# Mutating a minibinder against a FAS1-like dehydratase domain-containing protein

The target is a FAS1-like dehydratase domain-containing protein from Burkholderiales.

Target sequence: MLDKNLIGHSFGQRQVKVEEWPVRWYANAIGETNPEYSNVAAAQAAGLPSLRVPPTFLSCLEGWLFKTFDLLAMAKIEPSRVLHAEQQYDYHAPVHVGDTLTYEPKIVDVYDKKDGALEFLVKETRITNQHGAHVADSRTVLVQRRV

Starting binder sequence: MEELFDEAIEEFVDEVIKFNPDIDREELREFLREYLRNPRIFGKALTEKFPKQAGMILTLLMEALMDVFR

Here is the predicted structure of the unmutated complex.
């Protein structure tokens, strides 16, 4: 059974500078064809300070800063018992290559269903930029079977 | 570079298999070696080869690449 004392646990803050190469590679890999994601001159011509960052790339940065396996270990979750993982993002401001993003994840809920057969851990992350602007929030739900 | 790259690929493969034990390790390994250096076709090939796991695989791969190619 997951420990309900995990609720309120803060992982602290970690920062990452958004680098051009990973954004360019990622945008191409997801099939993004808009040159604002891969050509600095095109992005600047569109009024952007640098390359546009695909919104879903924020999930890659979150996993890089706060590895999923470290969360599982801290919560005593066996990876093979994880049935489902969802992640949702609410976006509030744009992100560009060169931004420094600060992620602050916290566990906000732990609960069970089916008489403890399914256990849920909910993590929410506040994301701000180098100017203190609120860029995004994420919500991650992990579901494990107890056995 | 090839040795560090291979080690990073093996760690990434281990992580994918832990969440998805039905994925064949050698098949994933060969896929990465063939497509990793061509991102324009990587995503389509990934979705065709591992349709249910494509998003998770891509995310974990980006984590590994960011570790190696900083």
């Amino acid at each position: 059974m997951l420990d309900k004392n995990l609720i309120g646990h803060s992982f602290g803050q970690r920062q990452v500078k958004v680098e051009e190469w990973p954004v360019r590679w990622y945008a191409n890999a997801i099939g993004e064809t808009n040159p604002e994601y891969s050509n600095v001159a095109a992005a600047q011509a569109a009024g952007l300070p640098s390359l546009r960052v695909p919104p879903t790339f924020l999930s890659c940065l979150e996993g890089w800063l706060f590895k999923t396996f470290d969360l599982l270990a801290m919560a005593k979750i066996e990876p093979s018992r994880v049935l489902h993982a969802e992640q949702q993002y609410d976006y509030h401001a744009p992100v560009h290559v060169g931004d420094t993003l600060t992620y602050e994840p916290k566990i906000v809920d732990v609960y069970d269903k089916k008489d403890g057969a399914l256990e849920f851990l909910v993590k929410e992350t506040r994301i701000t930029n180098q100017h203190g602007a609120h860029v995004a929030d994420s919500r991650t739900v992990l579901v494990q079977r107890r056995v | 570079m090839e040795e560090l790259f291979d080690e990073a690929i093996e760690e990434f493969v281990d992580e994918v298999i832990k969440f998805n034990p039905d994925i064949d390790r050698e098949e994933l390994r060969e896929f990465l070696r063939e497509y990793l250096r061509n991102p324009r076709i990587f995503g389509k090939a990934l979705t065709e080869k591992f349709p249910k796991q494509a998003g998770m695989i891509l995310t974990l791969l980006m984590e590994a690449l960011m570790d190696v190619f900083r």

All structures and binding changes described here are computed predictions, not laboratory measurements.

## Round 1: Met62His and Glu63Asn

In the presence of Met62His and Glu63Asn, predicted binding is greatly diminished. In the starting design, which remains our template, helix 4 sets Met62 against target Pro22, Trp25, Tyr26 and Cys60, and Glu63 against target Gly63 and Trp64. The variant cannot be placed reliably. Polar histidine may suit methionine's hydrophobic site poorly, but the two mutations cannot be separated.

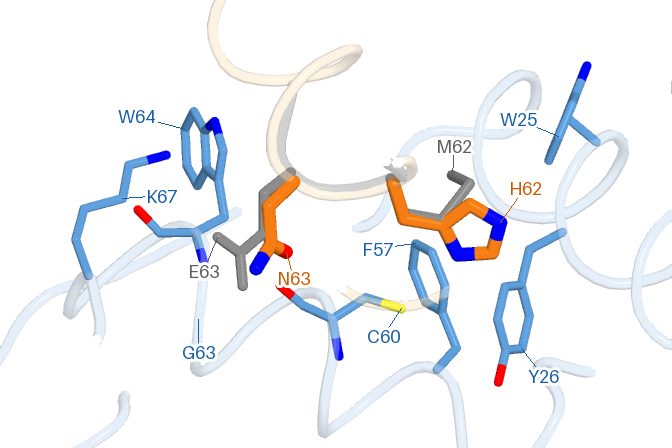
Met62His and Glu63Asn laid onto the template's pose, with old side chains gray, new ones orange, and target residues including Trp25, Tyr26 and Trp64 blue. In every panel, a dashed line is a polar contact in that particular model; the discussion ignores those that don't recur across predictions.

## Round 2: Phe19Tyr

Phe19Tyr, when placed in the template, shifts predicted binding unfavorably and is dropped. Phe19 in helix 1 rests on target Phe69 and Leu72, whereas tyrosine only grazes these and Pro79. The added hydroxyl probably fits poorly among such nonpolar neighbors.

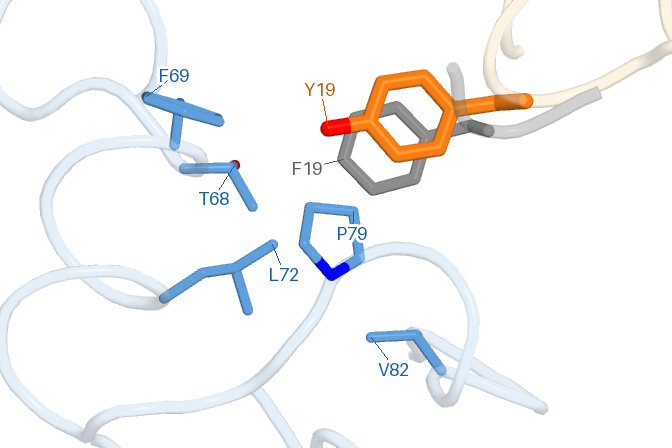
Phe19Tyr beside target Phe69, Leu72 and Pro79.

## Round 3: Glu15Val and Pro39Tyr

Against the template, Glu15Val with Pro39Tyr is predicted to lose heavily on binding. Glu15 in helix 1 lies against target Phe69, and Pro39 in helix 3 against target Trp25 and Asn28. No trustworthy complex emerges for the variant, so crowding by the larger tyrosine is only a guess. The template stands.

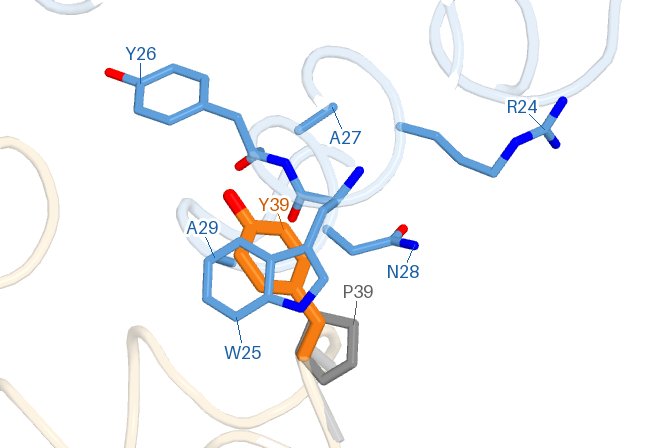
Pro39Tyr laid onto the template's pose near target Trp25, Asn28 and Ala29.

## Round 4: Met62Gln and Leu65Arg

The mutations under evaluation are Met62Gln and Leu65Arg, and the result is a far looser predicted binder than the template. Both original helix 4 residues touch target Trp25, and Leu65 also meets target Trp21. The variant has no dependable pose, plausibly because an amide and a charge are costly to bury there. Neither is kept.

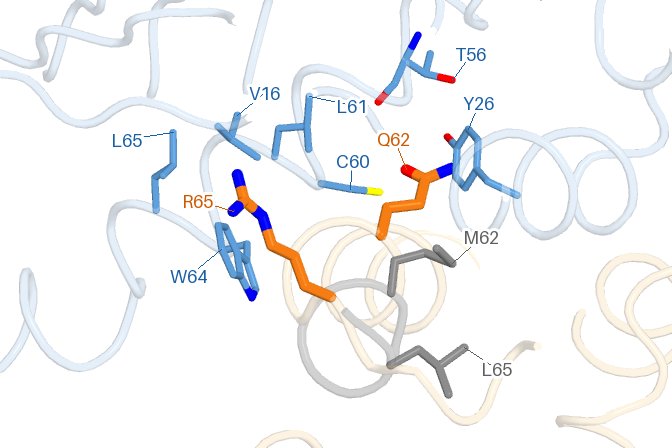
Met62Gln and Leu65Arg laid onto the template's pose, with target Tyr26, Cys60 and Trp64.

## Round 5: Leu65Tyr

Leu65Tyr on the binder sends predicted binding far below the template's. Leucine bridges target Trp21 and Trp25, while the tyrosine variant finds no convincing placement. This single mutation suggests that the space suits a compact aliphatic side chain better than a long, rigid ring. Leu65 stays.

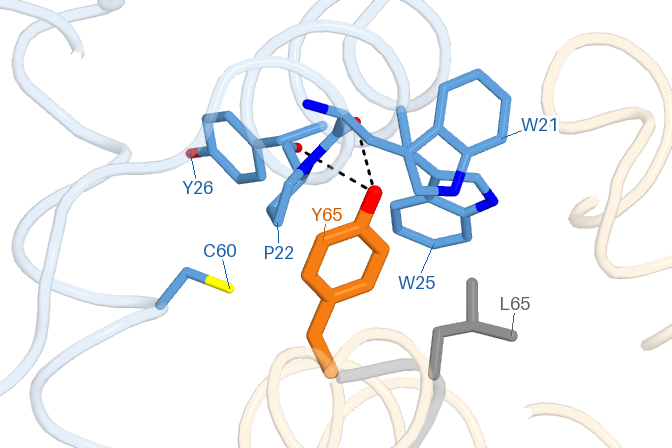
Leu65Tyr with target Trp21, Pro22 and Trp25.

## Round 6: Glu15Asp and Glu63Gln

The binder bearing Glu15Asp and Glu63Gln is predicted to engage the target more tightly than the template does, and replaces it. Residue 15 still touches target Phe69, and residue 63 still touches target Gly63 and Trp64, so the contacts do not explain the gain. Removing a charge next to the tryptophan may help.

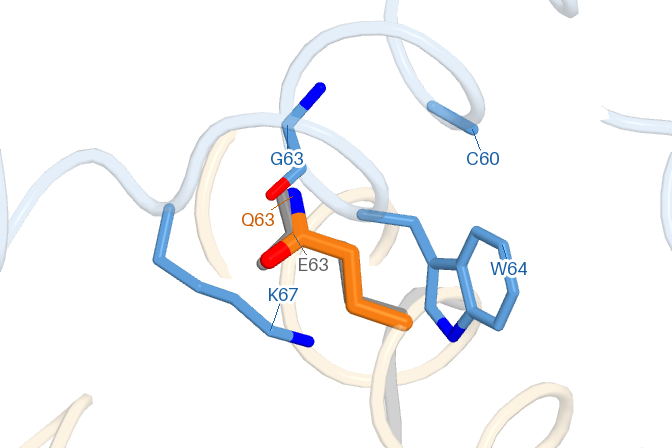
Glu63Gln beside target Gly63 and Trp64.

## Round 7: Asp67Glu

In the presence of Asp67Glu, predicted binding appears essentially unaffected. Asp67 in helix 4 forms a hydrogen bond to target Trp64 and a salt bridge with target Lys67; the longer glutamate keeps only the former. Elsewhere, binder Thr59 gains contact with target Cys60 as binder Leu61 leaves target Trp25. The template keeps aspartate.

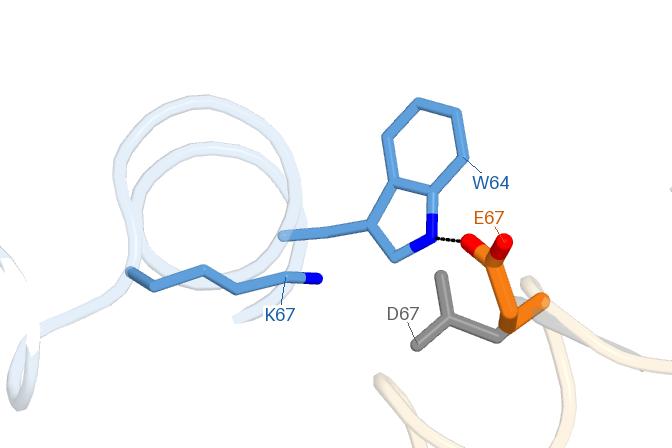
Asp67Glu with target Trp64 and Lys67.

## Round 8: Phe19Leu and Leu36Thr

Phe19Leu and Leu36Thr, when placed in the template, shift predicted binding unfavorably and are set aside. Leu19 retains target Phe69 but gives up Leu72 and Pro79. The binder's loop residue Leu36 leans on target Trp25 and hydrogen-bonds to it through its backbone, whereas the smaller, polar threonine hardly reaches it. Binder Arg40 also loses target Asn28. Either mutation could be responsible.

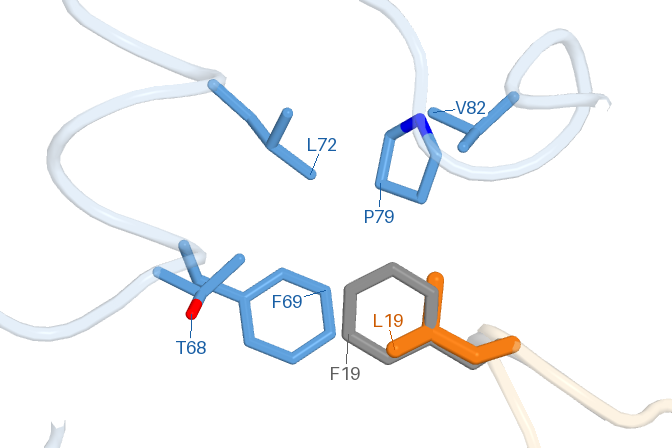
Phe19Leu near target Phe69, Leu72 and Pro79.

## Round 9: Asp67Ile

Against the template, Asp67Ile loses on predicted binding and is discarded. Isoleucine only brushes target Trp64 and Lys67, and can form neither of aspartate's polar interactions. Since glutamate is tolerated without the salt bridge, the hydrogen bond to Trp64 may be the more valuable one.

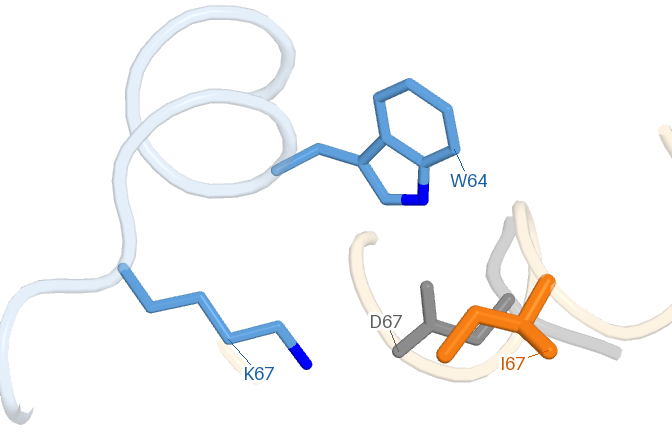
Asp67Ile with target Trp64 and Lys67.

## Round 10: Leu58Met and Met62Ile

Next under evaluation are Leu58Met and Met62Ile in helix 4, which give a far looser predicted binder than the template. Residue 58 keeps target Trp25 but trades Tyr26 for Ala29, and residue 62 loses target Pro22. Binder Met66 separates from target Pro22 and Cys60, and binder Leu36 loses its hydrogen bond. Beta-branched isoleucine may disturb how the helix sits, although Met58 could contribute. Neither is kept.

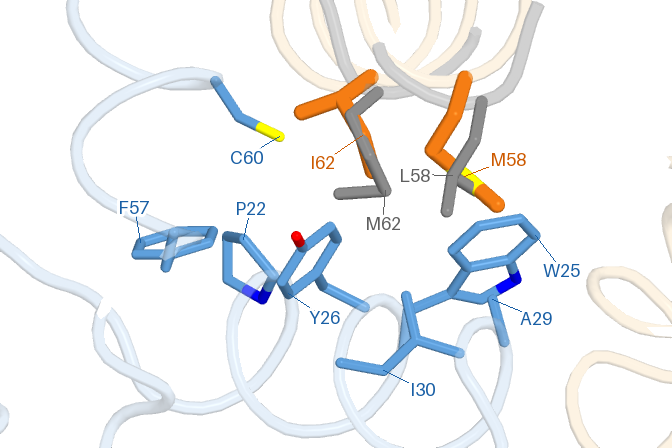
Leu58Met and Met62Ile among target Pro22, Trp25, Tyr26, Ala29 and Cys60.

## Round 11: Lys18Arg and Thr47Arg

Lys18Arg and Thr47Arg on the binder bring predicted binding up, and both enter the template. Arg18 in helix 1 lies on target Phe69, as lysine does. In helix 3, Thr47 has no steady partner, but the longer arginine hydrogen-bonds to the backbone of target Ala29.

Binder Pro39 now touches Ala29 too, and binder Arg40 gains hydrogen bonds to target Asn28 and the Glu32 backbone. Target Trp25 loses its bond to binder Leu36 and its contact with binder Leu58. Better anchoring of helix 3 plausibly outweighs these losses, though neither mutation is tested alone.

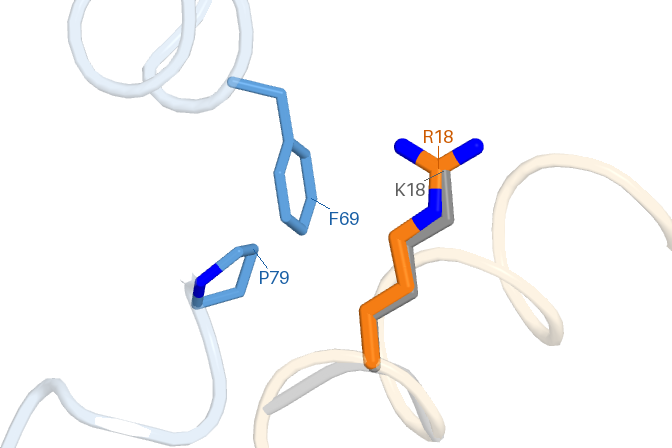
Lys18Arg near target Phe69 and Pro79.

## Round 12: Phe42Ile and Gln63Glu

The binder bearing Phe42Ile and Gln63Glu is predicted to engage the target less tightly than the template, which stands. Ile42 in helix 3 keeps target Trp25 and adds Ala29, while residue 63 keeps its partners. Binder Leu58 and Met62 gain contacts, but Leu36 leaves target Trp25, Pro39 leaves target Ala29, and Arg40 loses its bond to target Asn28. A penalty for the restored charge would agree with round 6, but losing the aromatic ring may also matter.

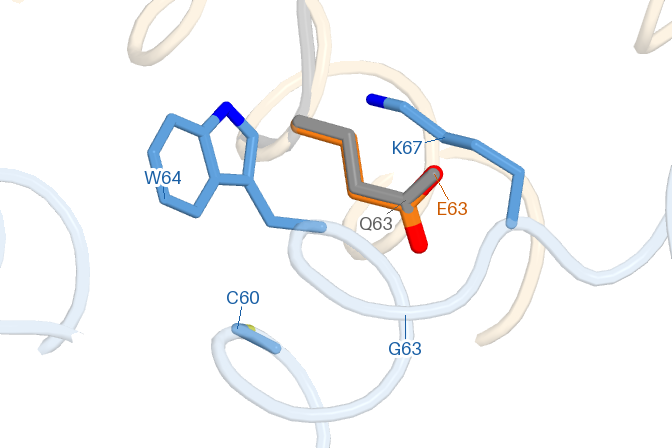
Gln63Glu beside target Gly63, Trp64 and Lys67.

## Round 13: Phe19Leu

In the presence of Phe19Leu alone, predicted binding appears enhanced, and the template takes it. Phenylalanine here touches target Phe69, Leu72 and Val82, and leucine only Phe69, so the contacts do not account for the gain. The result points to Leu36Thr as the liability in round 8, although the template has changed since.

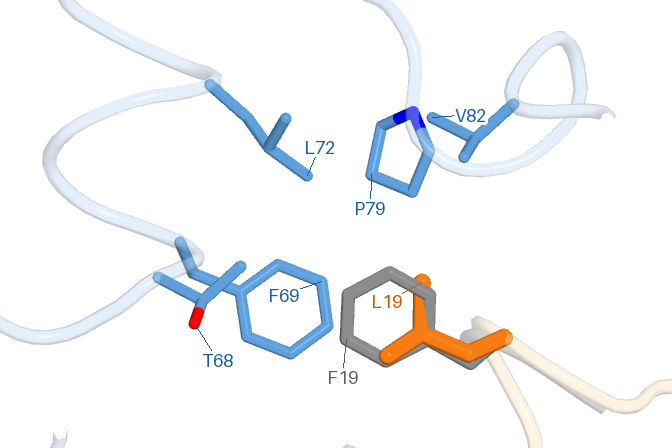
Phe19Leu with target Phe69, Leu72 and Val82.

## Round 14: Asp67Glu

Asp67Glu, when placed in this newer template, leaves predicted binding about where it was. Again the hydrogen bond to target Trp64 survives and the salt bridge to target Lys67 does not, suggesting that the bridge adds little. Asp67 stays.

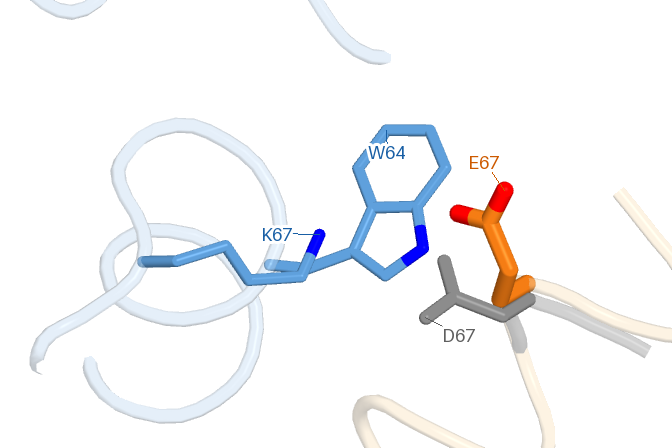
Asp67Glu beside target Trp64 and Lys67.

## Round 15: Leu36Val and Arg70Lys

Against the template, Leu36Val with Arg70Lys is expected to lose on binding, and is not adopted. At the binder's C-terminus, lysine settles on target Trp64, which arginine only skims. Val36, however, nearly loses target Trp25. Binder Leu58 picks up that tryptophan, while binder Met66 leaves target Cys60.

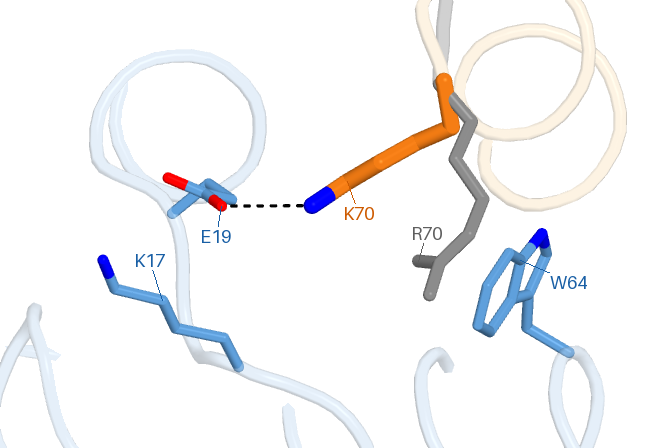
Arg70Lys with target Lys17, Glu19 and Trp64.

## Round 16: Leu36Val

Now Leu36Val is evaluated alone, and the result is a looser predicted binder than the template. Valine again scarcely reaches target Trp25, and binder Met66 again loses target Cys60. New contacts from binder Leu58 and Met62 apparently do not compensate. Both valine and threonine seem too short for this position, so Leu36 remains.

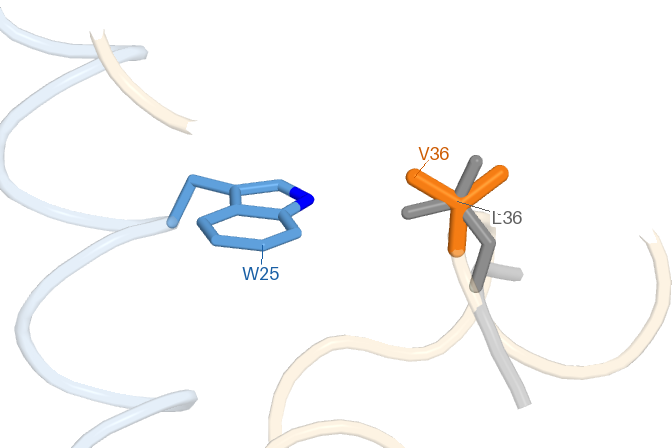
Leu36Val beside target Trp25.

## Round 17: Leu36Tyr and Pro39Trp

Leu36Tyr and Pro39Trp on the binder take predicted binding far down, leaving the template unchanged. Both original residues touch target Trp25, and Pro39 also meets target Asn28 and Ala29. The variant's placement is too uncertain to read. As in round 3, a large ring at position 39 may crowd the target helix, but each time a second mutation clouds the inference.

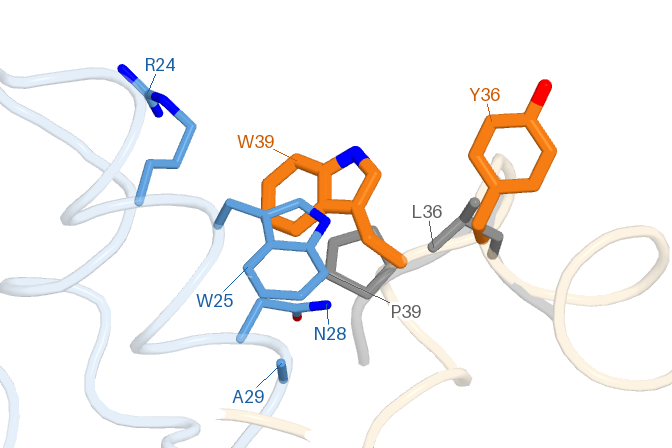
Leu36Tyr and Pro39Trp near target Trp25, Asn28 and Ala29.

## Round 18: Leu19Ile and Arg40Tyr

The binder bearing Leu19Ile and Arg40Tyr is predicted to engage the target less tightly than the template does, and is dropped. Ile19 still touches target Phe69. Arg40 hydrogen-bonds to target Asn28 and the backbone of Gly31 and Glu32, whereas tyrosine merely rests on Gly31. Packing also rearranges around binder Leu36 and helix 4. The lost hydrogen bonds are a plausible cause, though Arg40Tyr is not isolated.

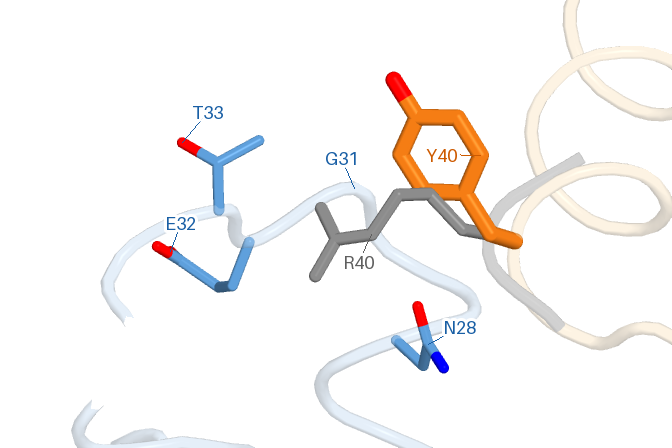
Arg40Tyr with target Asn28, Gly31 and Glu32.

## The final design and what the target favors

The best design is the template from round 13, carrying Glu15Asp, Lys18Arg, Phe19Leu, Thr47Arg and Glu63Gln. Its predicted binding is far better than the starting design's, and its interface is modelled with confidence.

Final binder sequence: MEELFDEAIEEFVDDVIRLNPDIDREELREFLREYLRNPRIFGKALREKFPKQAGMILTLLMQALMDVFR

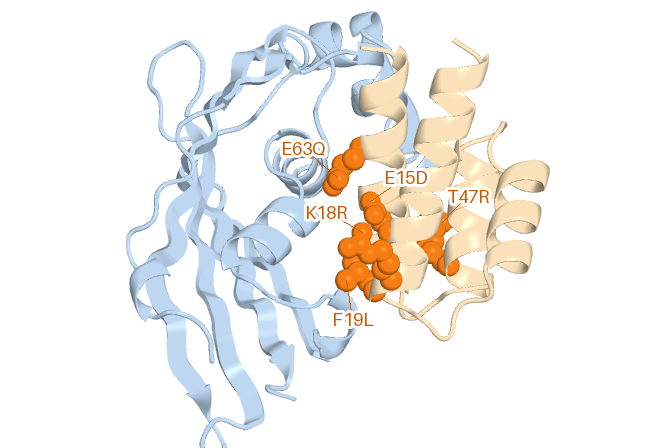
The final complex, with the target pale blue, the binder pale orange, and side chains that differ from the start as orange spheres.

The predictions favor closely fitted hydrophobic side chains around target Trp25, supplied by binder Leu36, Pro39, Phe42, Leu61, Met62 and Leu65. Binder Leu58 and Met66 extend this surface to target Tyr26 and Trp64, respectively. At the edges, they favor arginines at binder positions 40 and 47 that reach the target backbone, an acid at 67 that bonds to target Trp64, and probably neutral glutamine at 63. Facing target Phe69, alongside binder Asp15 and Arg18, leucine is preferred to an aromatic ring at 19.

Single mutations argue against shortening binder Leu36, placing tyrosine at 19 or 65, and making 67 hydrophobic. Paired mutations warn, less directly, against polar or beta-branched residues at 62, large rings at 39, and giving up the hydrogen bonds of Arg40.